# Mutations at the interface of a minibinder and an ArsR family regulator

A histidine at the end of a helix sits amid the binding site on this target, an ArsR family transcriptional regulator from Coprococcus sp. OM04-5BH. The binder is a 94-residue miniprotein. All structures here are computed, and every effect on binding is a prediction drawn from them, not a measurement.

Target sequence: MPSVDDCAAVAEVFKLISDGSRLRILWLLCHREVSVGDIAEMMDMSNPAVSHHLKLLKQSGLVDSRREGKEVFYRLADTEQAELIHRACETMFHITCPTE

Starting binder: SAEEFISDIFERRAGGRVSATSVRLALRWVREYVEAGDVERARRLARWKIRNLLIYAAGLSEEEAARIMRRYRDLSVDELIDLLRAILRVRERR

Backbone model:
Amino acid sequence: MPSVDDCAAVAEVFKLISDGSRLRILWLLCHREVSVGDIAEMMDMSNPAVSHHLKLLKQSGLVDSRREGKEVFYRLADTEQAELIHRACETMFHITCPTE
Amino acid sequence: SAEEFISDIFERRAGGRVSATSVRLALRWVREYVEAGDVERARRLARWKIRNLLIYAAGLSEEEAARIMRRYRDLSVDELIDLLRAILRVRERR
């Protein structure tokens, strides 16, 4: 039986994707690399709000960033957690929001 | 050809901003279904991913993406894999 502490740690990962705005940002990063400003414009959010969501996602290993000139671009991280969440999101959107 | 058409869209609209990690993972997942003998599921997954890349990476509307996917509705899973590889090549040329 997993410990209470281990279950709490796993539950925190799931809480990251339970926010609608953060899930929308993660969904975009599943398809392309984008800067904070581009995300803010696309999501109709402030730059500080987007940066906050990206910080949380980056701290959990779901997204990564790189500097390209004077801009910072975010992308889906190359981690097992990011792969799992990506596949789960694609599957859940396909089930919940079918297009075919 | 479908490869040339799709590559041109991504070069013009997304360039080097397509998620290479995401395309590689999709290729792996599609191949897993093919190896398991579930070619129909593999084909549906590949089509789903290409559609989403057209919308969320290349910035096409859902209607525009749907027209493209209907235009190429008869592609085999191998041809769809080739499309995903072409998208990845556009990303990796940057």
């Amino acid at each position: 039986m997993p410990s209470v502490d281990d279950c709490a740690a796993v539950a925190e990962v799931f809480k990251l994707i339970s926010d609608g705005s953060r899930l929308r940002i993660l969904w975009l990063l599943c398809h392309r690399e984008v800067s904070v400003g581009d995300i803010a414009e696309m999501m109709d959010m402030s730059n500080p709000a987007v940066s906050h969501h990206l910080k949380l996602l980056k701290q959990s290993g779901l997204v990564d960033s790189r500097r390209e000139g004077k801009e910072v671009f975010y992308r889906l991280a190359d981690t097992e957690q990011a792969e799992l969440i990506h596949r789960a999101c694609e599957t859940m959107f396909h089930i919940t929001c079918p297009t075919e | 050809s479908a490869e040339e058409f799709i590559s041109d869209i991504f070069e013009r609209r997304a360039g080097g901003r397509v998620s290479a990690t995401s395309v590689r993972l999709a290729l792996r997942w599609v191949r897993e279904y093919v190896e398991a003998g579930d070619v129909e599921r593999a084909r549906r997954l590949a089509r789903w991913k290409i559609r989403n890349l057209l919308i969320y990476a290349a910035g096409l509307s859902e209607e525009e993406a749907a027209r493209i996917m209907r235009r190429y509705r008869d592609l085999s899973v191998d041809e769809l894999i080739d499309l995903l590889r072409a998208i990845l090549r556009v990303r990796e040329r940057r």

That histidine, target H31, is surrounded by binder S19, N52, L53, Y56 and A57. Nearby, the binder's second and third helices meet a target helix bearing E83, H86, R87 and E90. Each variant is made from, and compared with, the current lead, initially the starting binder.

## R44K+R51E

The R44K+R51E variant is predicted to be detrimental to binding. In the lead, binder R44 grazes target H94 and R51 rests against target T99, whereas the variant cannot be placed reliably. Reversing the charge at 51 may be unfavorable near target E100, but the two mutations are not tested separately.

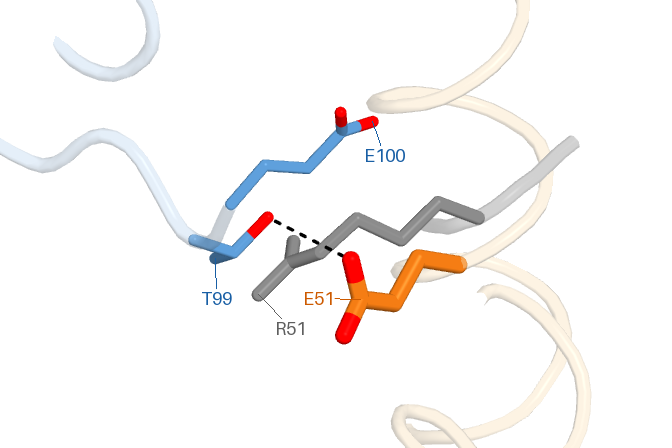
R51E near target T99 and E100, with the old side chain in gray, the new one in orange and target residues in blue. In every panel, a dashed line is a polar contact in that particular model; the text counts only contacts that most of the models share.

## L45K+W48Y

For L45K+W48Y, predicted affinity improves over the current lead. Binder W48 hydrogen-bonds to target E90 and lies against F93 and H94. Tyrosine instead lies against E90 and H94 and hydrogen-bonds to the H94 backbone, while K45 adds a faint contact with target T91. Neither mutation can be credited alone, and both are carried forward.

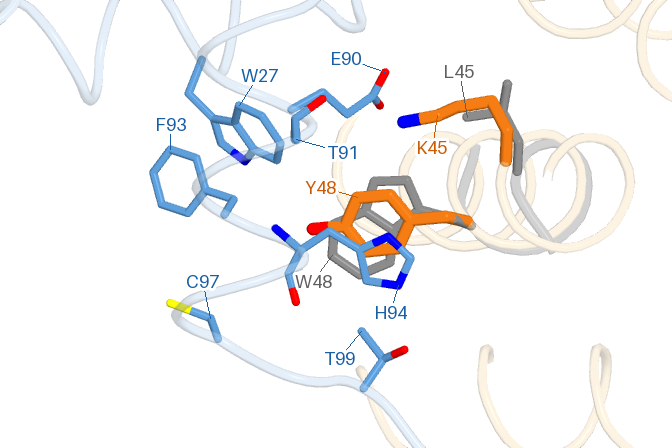
W48Y and L45K, with target residues including E90, T91, F93 and H94.

## Y48D

Modeling Y48D suggests that it impairs binding. Aspartate only brushes target H94, giving up the tyrosine's packing and hydrogen bond, and binder R51 loses contact with target T99. A short, acidic side chain probably fills this space poorly and may be repelled by target E90.

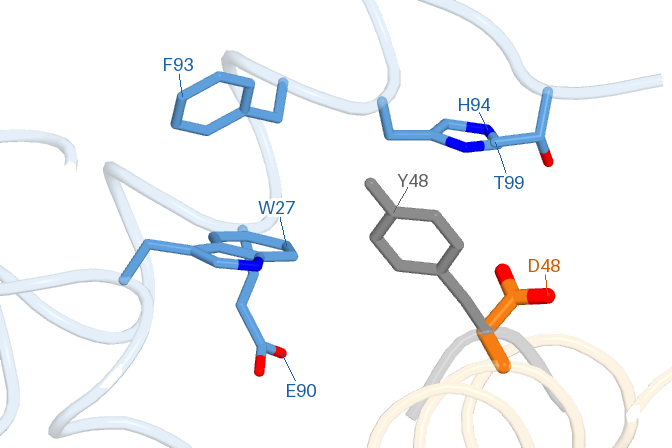
Y48D near target E90, F93 and H94.

## Y56F+A58P

The Y56F+A58P mutations greatly reduce predicted affinity. Phenylalanine keeps the tyrosine's contacts with target W27 and H31, and neither residue at 58 touches the target consistently. Binder A57, however, loses its packing against H31. Proline may distort the adjoining helix, although this pair alone cannot establish that.

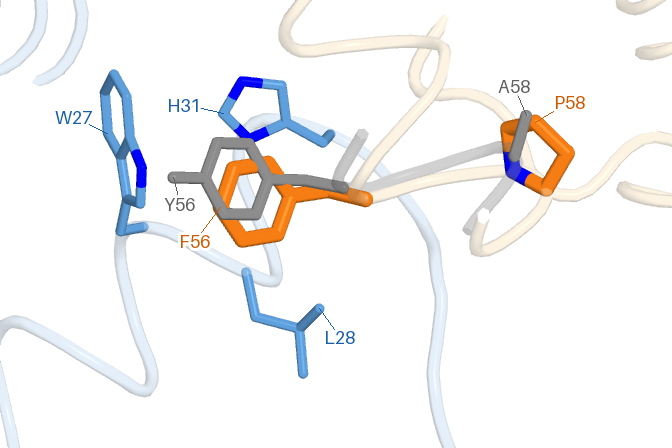
Y56F and A58P, with target W27, L28 and H31.

## L53V+A66G

The computed verdict on L53V+A66G is unfavorable. Valine still meets target H31, as leucine does, and binder position 66 makes no steady target contact either way, but binder A57 again slips off H31. Both replacements are smaller and less suited to helices, so either could loosen this region.

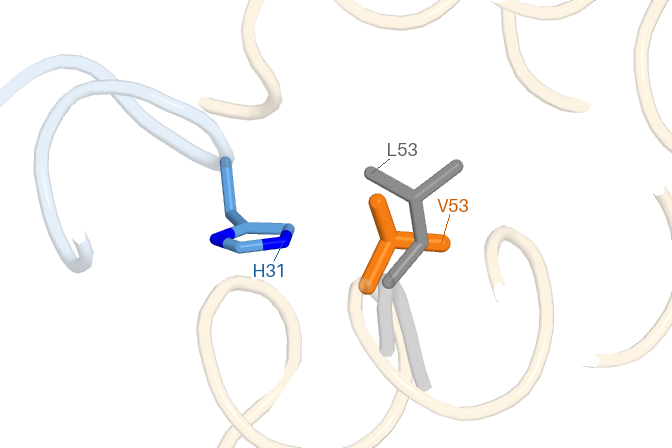
L53V beside target H31.

## A26R

With A26R, predicted affinity rises far above that of the current lead. Alanine makes no lasting contact, whereas arginine lies against target H31 and H86 and hydrogen-bonds to both, as well as to the C30 backbone. Binder K49 gives up its hydrogen bond to H86 and settles against target E90. Arginine's length and multiple donors apparently let it bridge two target helices. The variant becomes the lead.

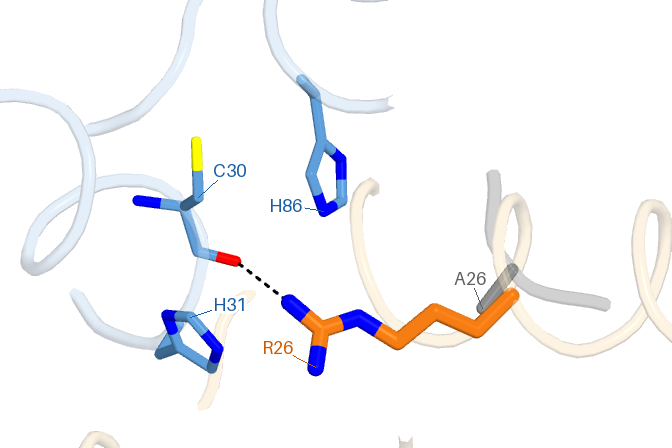
A26R among target C30, H31 and H86.

## V18R+E32D

In the model, V18R+E32D appears to impair binding severely. In the lead, binder V18 lightly touches target H31 and R32, and binder E32 forms a salt bridge with target R87. The variant has no dependable bound arrangement. Arginine might crowd the loop, or aspartate might fall short of R87.

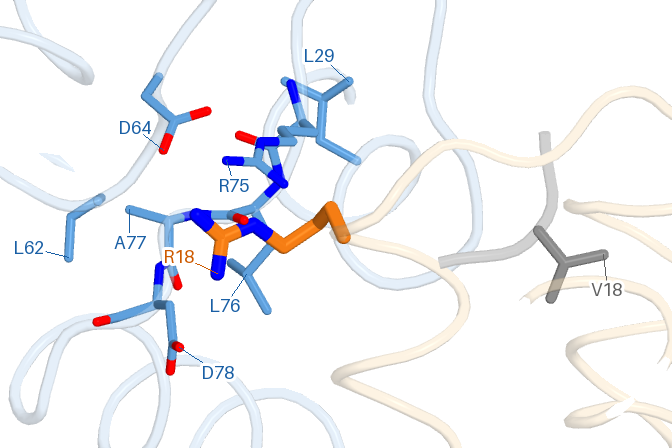
V18R, with the variant laid onto the earlier design's pose, near target L29, R75, L76 and D78.

## N52M

The N52M mutation is essentially neutral for predicted affinity. Asparagine by now only skims target W27 and H31; methionine does the same and also grazes T99. The added hydrophobic surface seems to find little to bury, and the lead keeps N52.

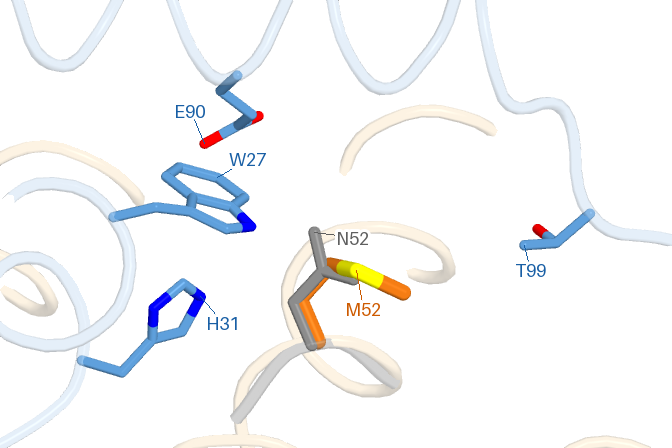
N52M near target W27, H31, E90 and T99.

## R13Y+A57F

The R13Y+A57F variant is predicted to be highly detrimental, and its position on the target is uncertain. In the lead, binder R13 makes only glancing contact with target R32, while A57 sits against H31 and hydrogen-bonds to R32 through its backbone. So close an approach may leave no room for phenylalanine, though R13Y could also contribute.

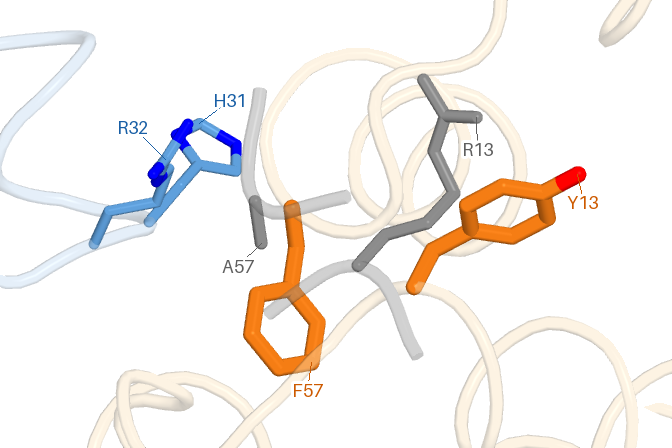
A57F and R13Y near target H31 and R32.

## W29Y

For W29Y, predicted affinity declines from the current lead. Binder W29 covers target H86 and R87, but tyrosine retains only R87. Binder S22 gains a hydrogen bond to H86, while R26 loses its packing against target H31. The broader indole ring seems better able to span both residues.

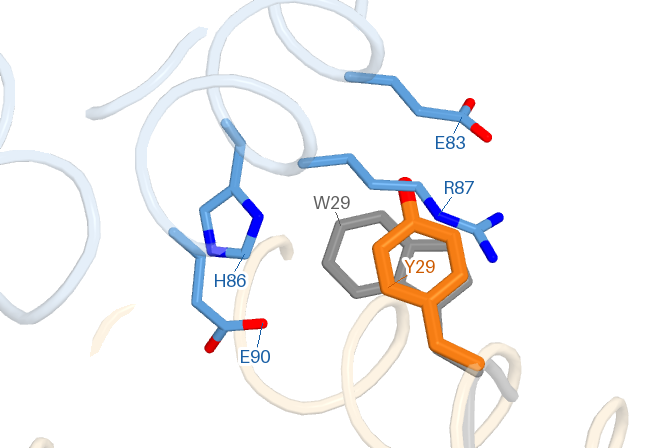
W29Y near target E83, H86, R87 and E90.

## E32L

Modeling E32L points to much weaker binding. The glutamate's salt bridge with target R87 disappears, and leucine makes no stable contact in its place. Binder R26 and K49 also lose their packing against target H31 and E90, respectively. The charge pair plausibly helps hold this binder helix in position.

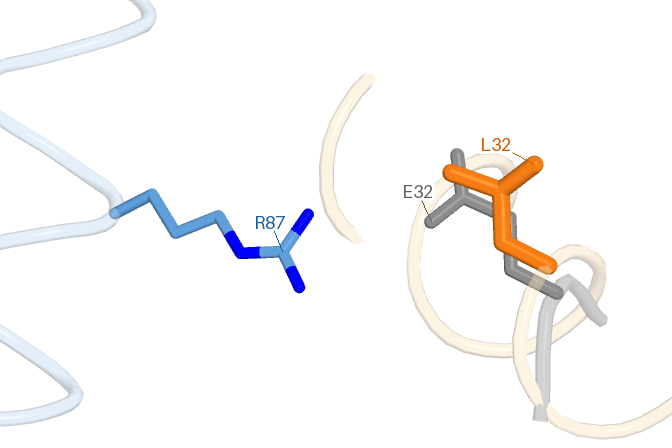
E32L opposite target R87.

## S19W

The S19W mutation sharply reduces predicted affinity. Binder S19 nestles against target H31, with a hydrogen bond between their backbones, and the tryptophan variant yields no trustworthy complex. A bulky ring probably prevents the main chains from approaching so closely.

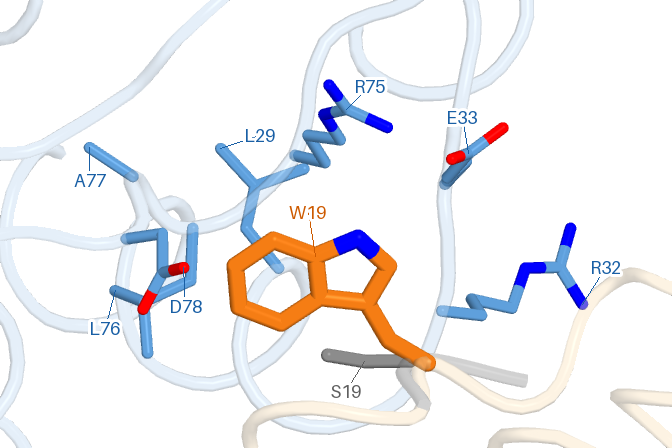
S19W, with target residues including L29, R32, E33 and L76.

## W29R

The computed verdict on W29R is strongly unfavorable. Like tyrosine, arginine keeps contact with target R87 but loses H86. Binder R26 gains a salt bridge with target E90, yet R17 loses one with target E33 and K49 no longer packs against E90. Placing a positive charge beside R87 may explain why arginine fares worse than tyrosine.

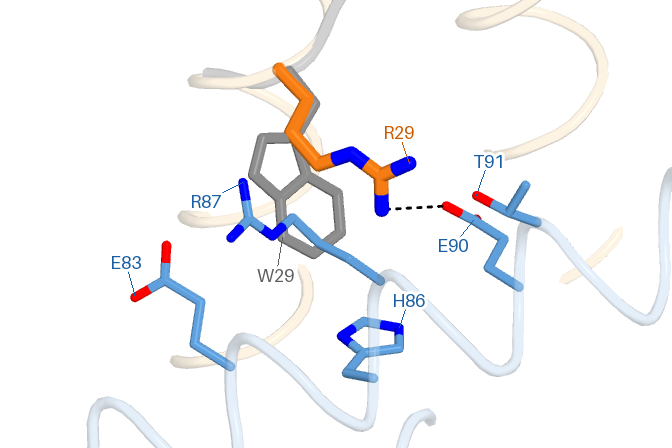
W29R near target H86, R87 and E90.

## L25F

With L25F, predicted affinity improves on the current lead. Leucine touches target E83, and phenylalanine keeps that contact while reaching the hydrophobic side chain of target L76. Binder T21 now meets target D78 and W29 hydrogen-bonds to E83, although R26 loses its packing against H31. The ring appears to fill space that leucine leaves open, and F25 joins the lead.

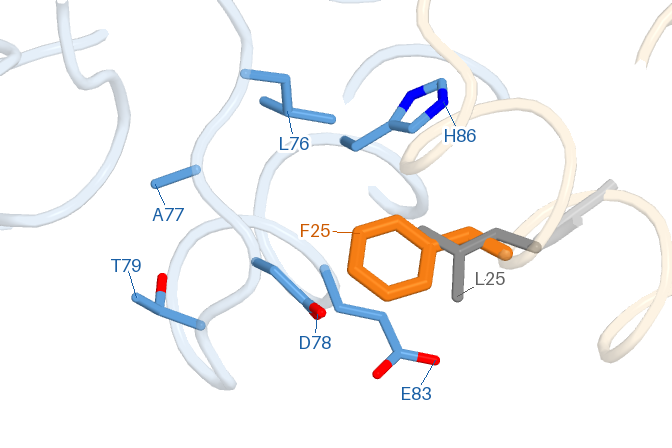
L25F near target L76, D78 and E83.

## Y56N

In the model, Y56N appears to weaken binding greatly. Binder Y56 lies against target W27 and H31, and with asparagine no bound pose is convincing. A small polar amide presumably cannot replace the broad surface that tyrosine offers these two rings.

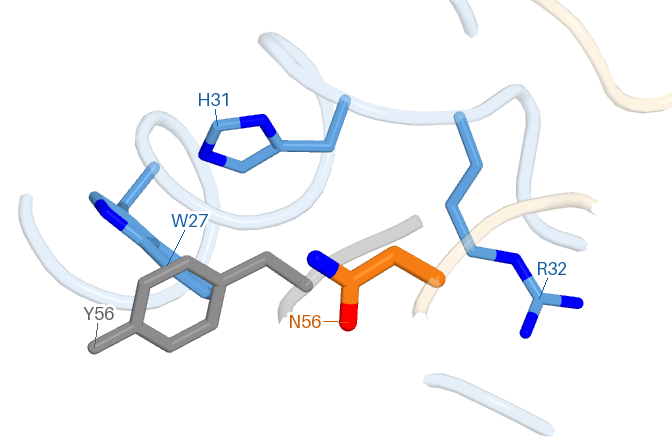
Y56N near target W27, H31 and R32.

## F25W

The F25W mutation leaves predicted affinity about the same. Tryptophan retains the contacts with target L76 and E83 and extends to D78 and A82. The contacts do not explain why this wider coverage brings no gain, and F25 stays.

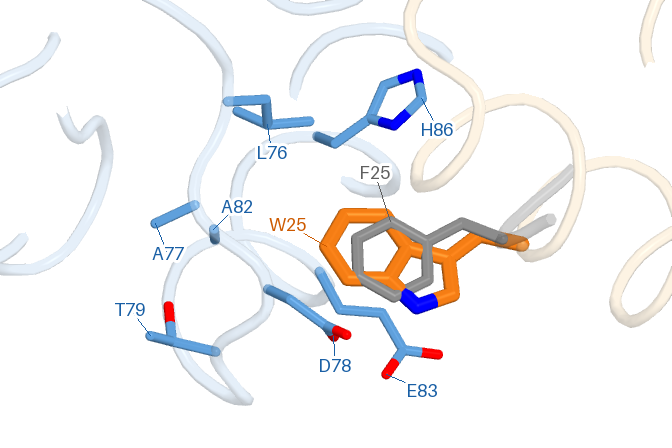
F25W near target L76, D78, A82 and E83.

## V18W

The V18W variant is predicted to be very damaging to binding. Like valine, tryptophan only brushes target H31 and R32, now adding E33. However, binder L53 loses contact with H31, and A57 loses its backbone hydrogen bond to R32. The extra bulk may push the third helix away from the target.

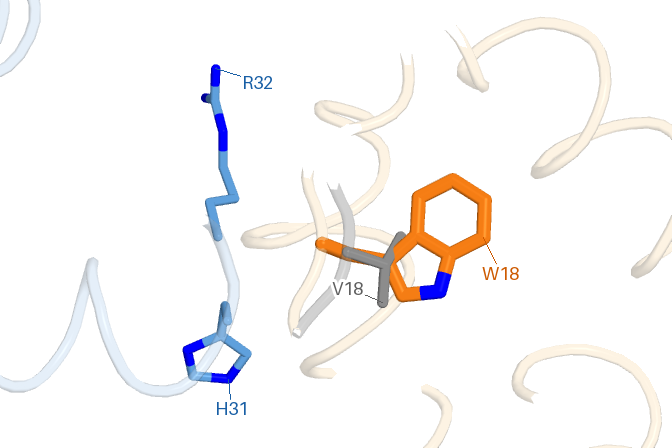
V18W near target H31 and R32.

## Y48P

For Y48P, predicted affinity falls far below the current lead. Proline keeps none of the tyrosine's contacts with target E90 and H94, and binder R51 and A57 lose interactions with target T99 and R32, respectively. Besides removing the aromatic ring, proline probably disturbs the helix, which would account for a larger penalty than with aspartate.

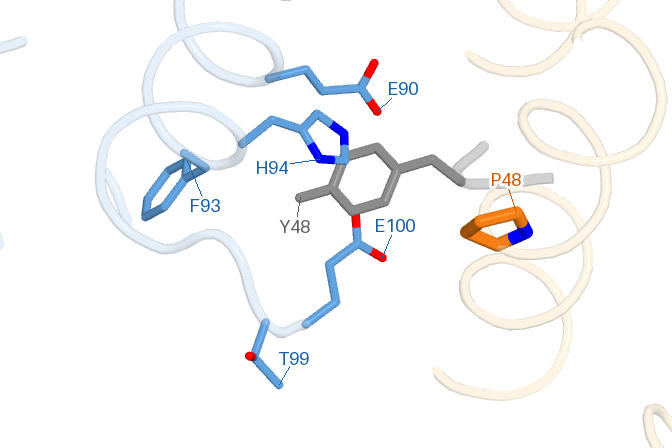
Y48P near target E90, F93, H94 and T99.

## Y56F

Modeled alone, Y56F appears to leave binding largely unaffected, and Y56 is retained. Both rings lie against target W27 and H31, so the hydroxyl seems dispensable. This points to A58P as the likely cause of the loss in Y56F+A58P, although that pair was made on an earlier lead.

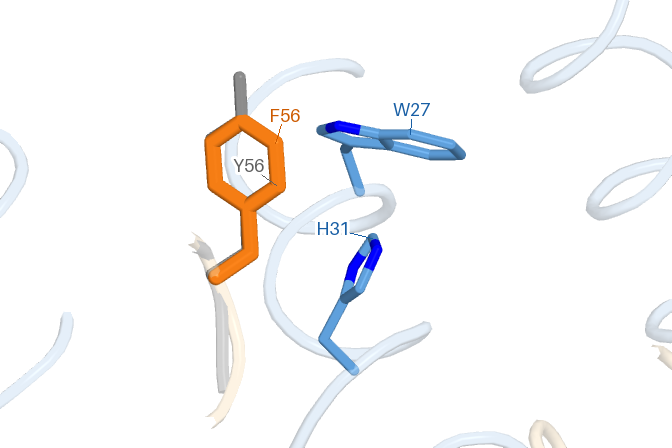
Y56F beside target W27 and H31.

## The resulting design

The best design carries L25F+A26R+L45K+W48Y. Its interface is modeled with confidence, and it is predicted to bind far better than the starting binder.

Final binder: SAEEFISDIFERRAGGRVSATSVRFRLRWVREYVEAGDVERARRKARYKIRNLLIYAAGLSEEEAARIMRRYRDLSVDELIDLLRAILRVRERR

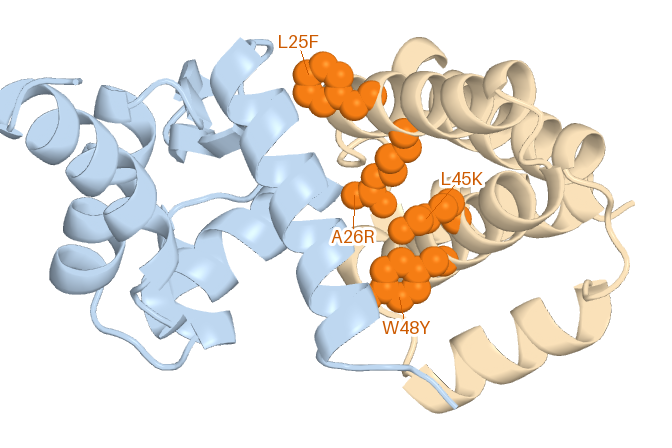
The whole final complex, with the target in pale blue, the binder in pale orange and the side chains that differ from the start as orange spheres.

## What the target wants from a binder

The predictions favor a close fit around target H31. Binder R26, which gives the largest modeled gain, links that histidine to target C30 and H86 through hydrogen bonds. An aromatic ring at binder position 56, either tyrosine or phenylalanine, covers target W27 and H31. Compact side chains are preferred at binder positions 18 and 19, and probably at 57, with L53 alongside.

Along the target helix from E83 to H94, the predictions favor phenylalanine or tryptophan at binder position 25, tryptophan at 29, glutamate at 32 opposite target R87, and an aromatic residue at 48, with tyrosine supported in combination with K45. Salt bridges from binder R17, R28, K49 and R91 complete the modeled interface, though these positions are not varied.

The changes to avoid, on these predictions, are bulk in the binder loop at 18 and 19, proline in the third helix, short polar replacements for the rings at 48 and 56, and either losing the acid or adding a positive charge opposite target R87.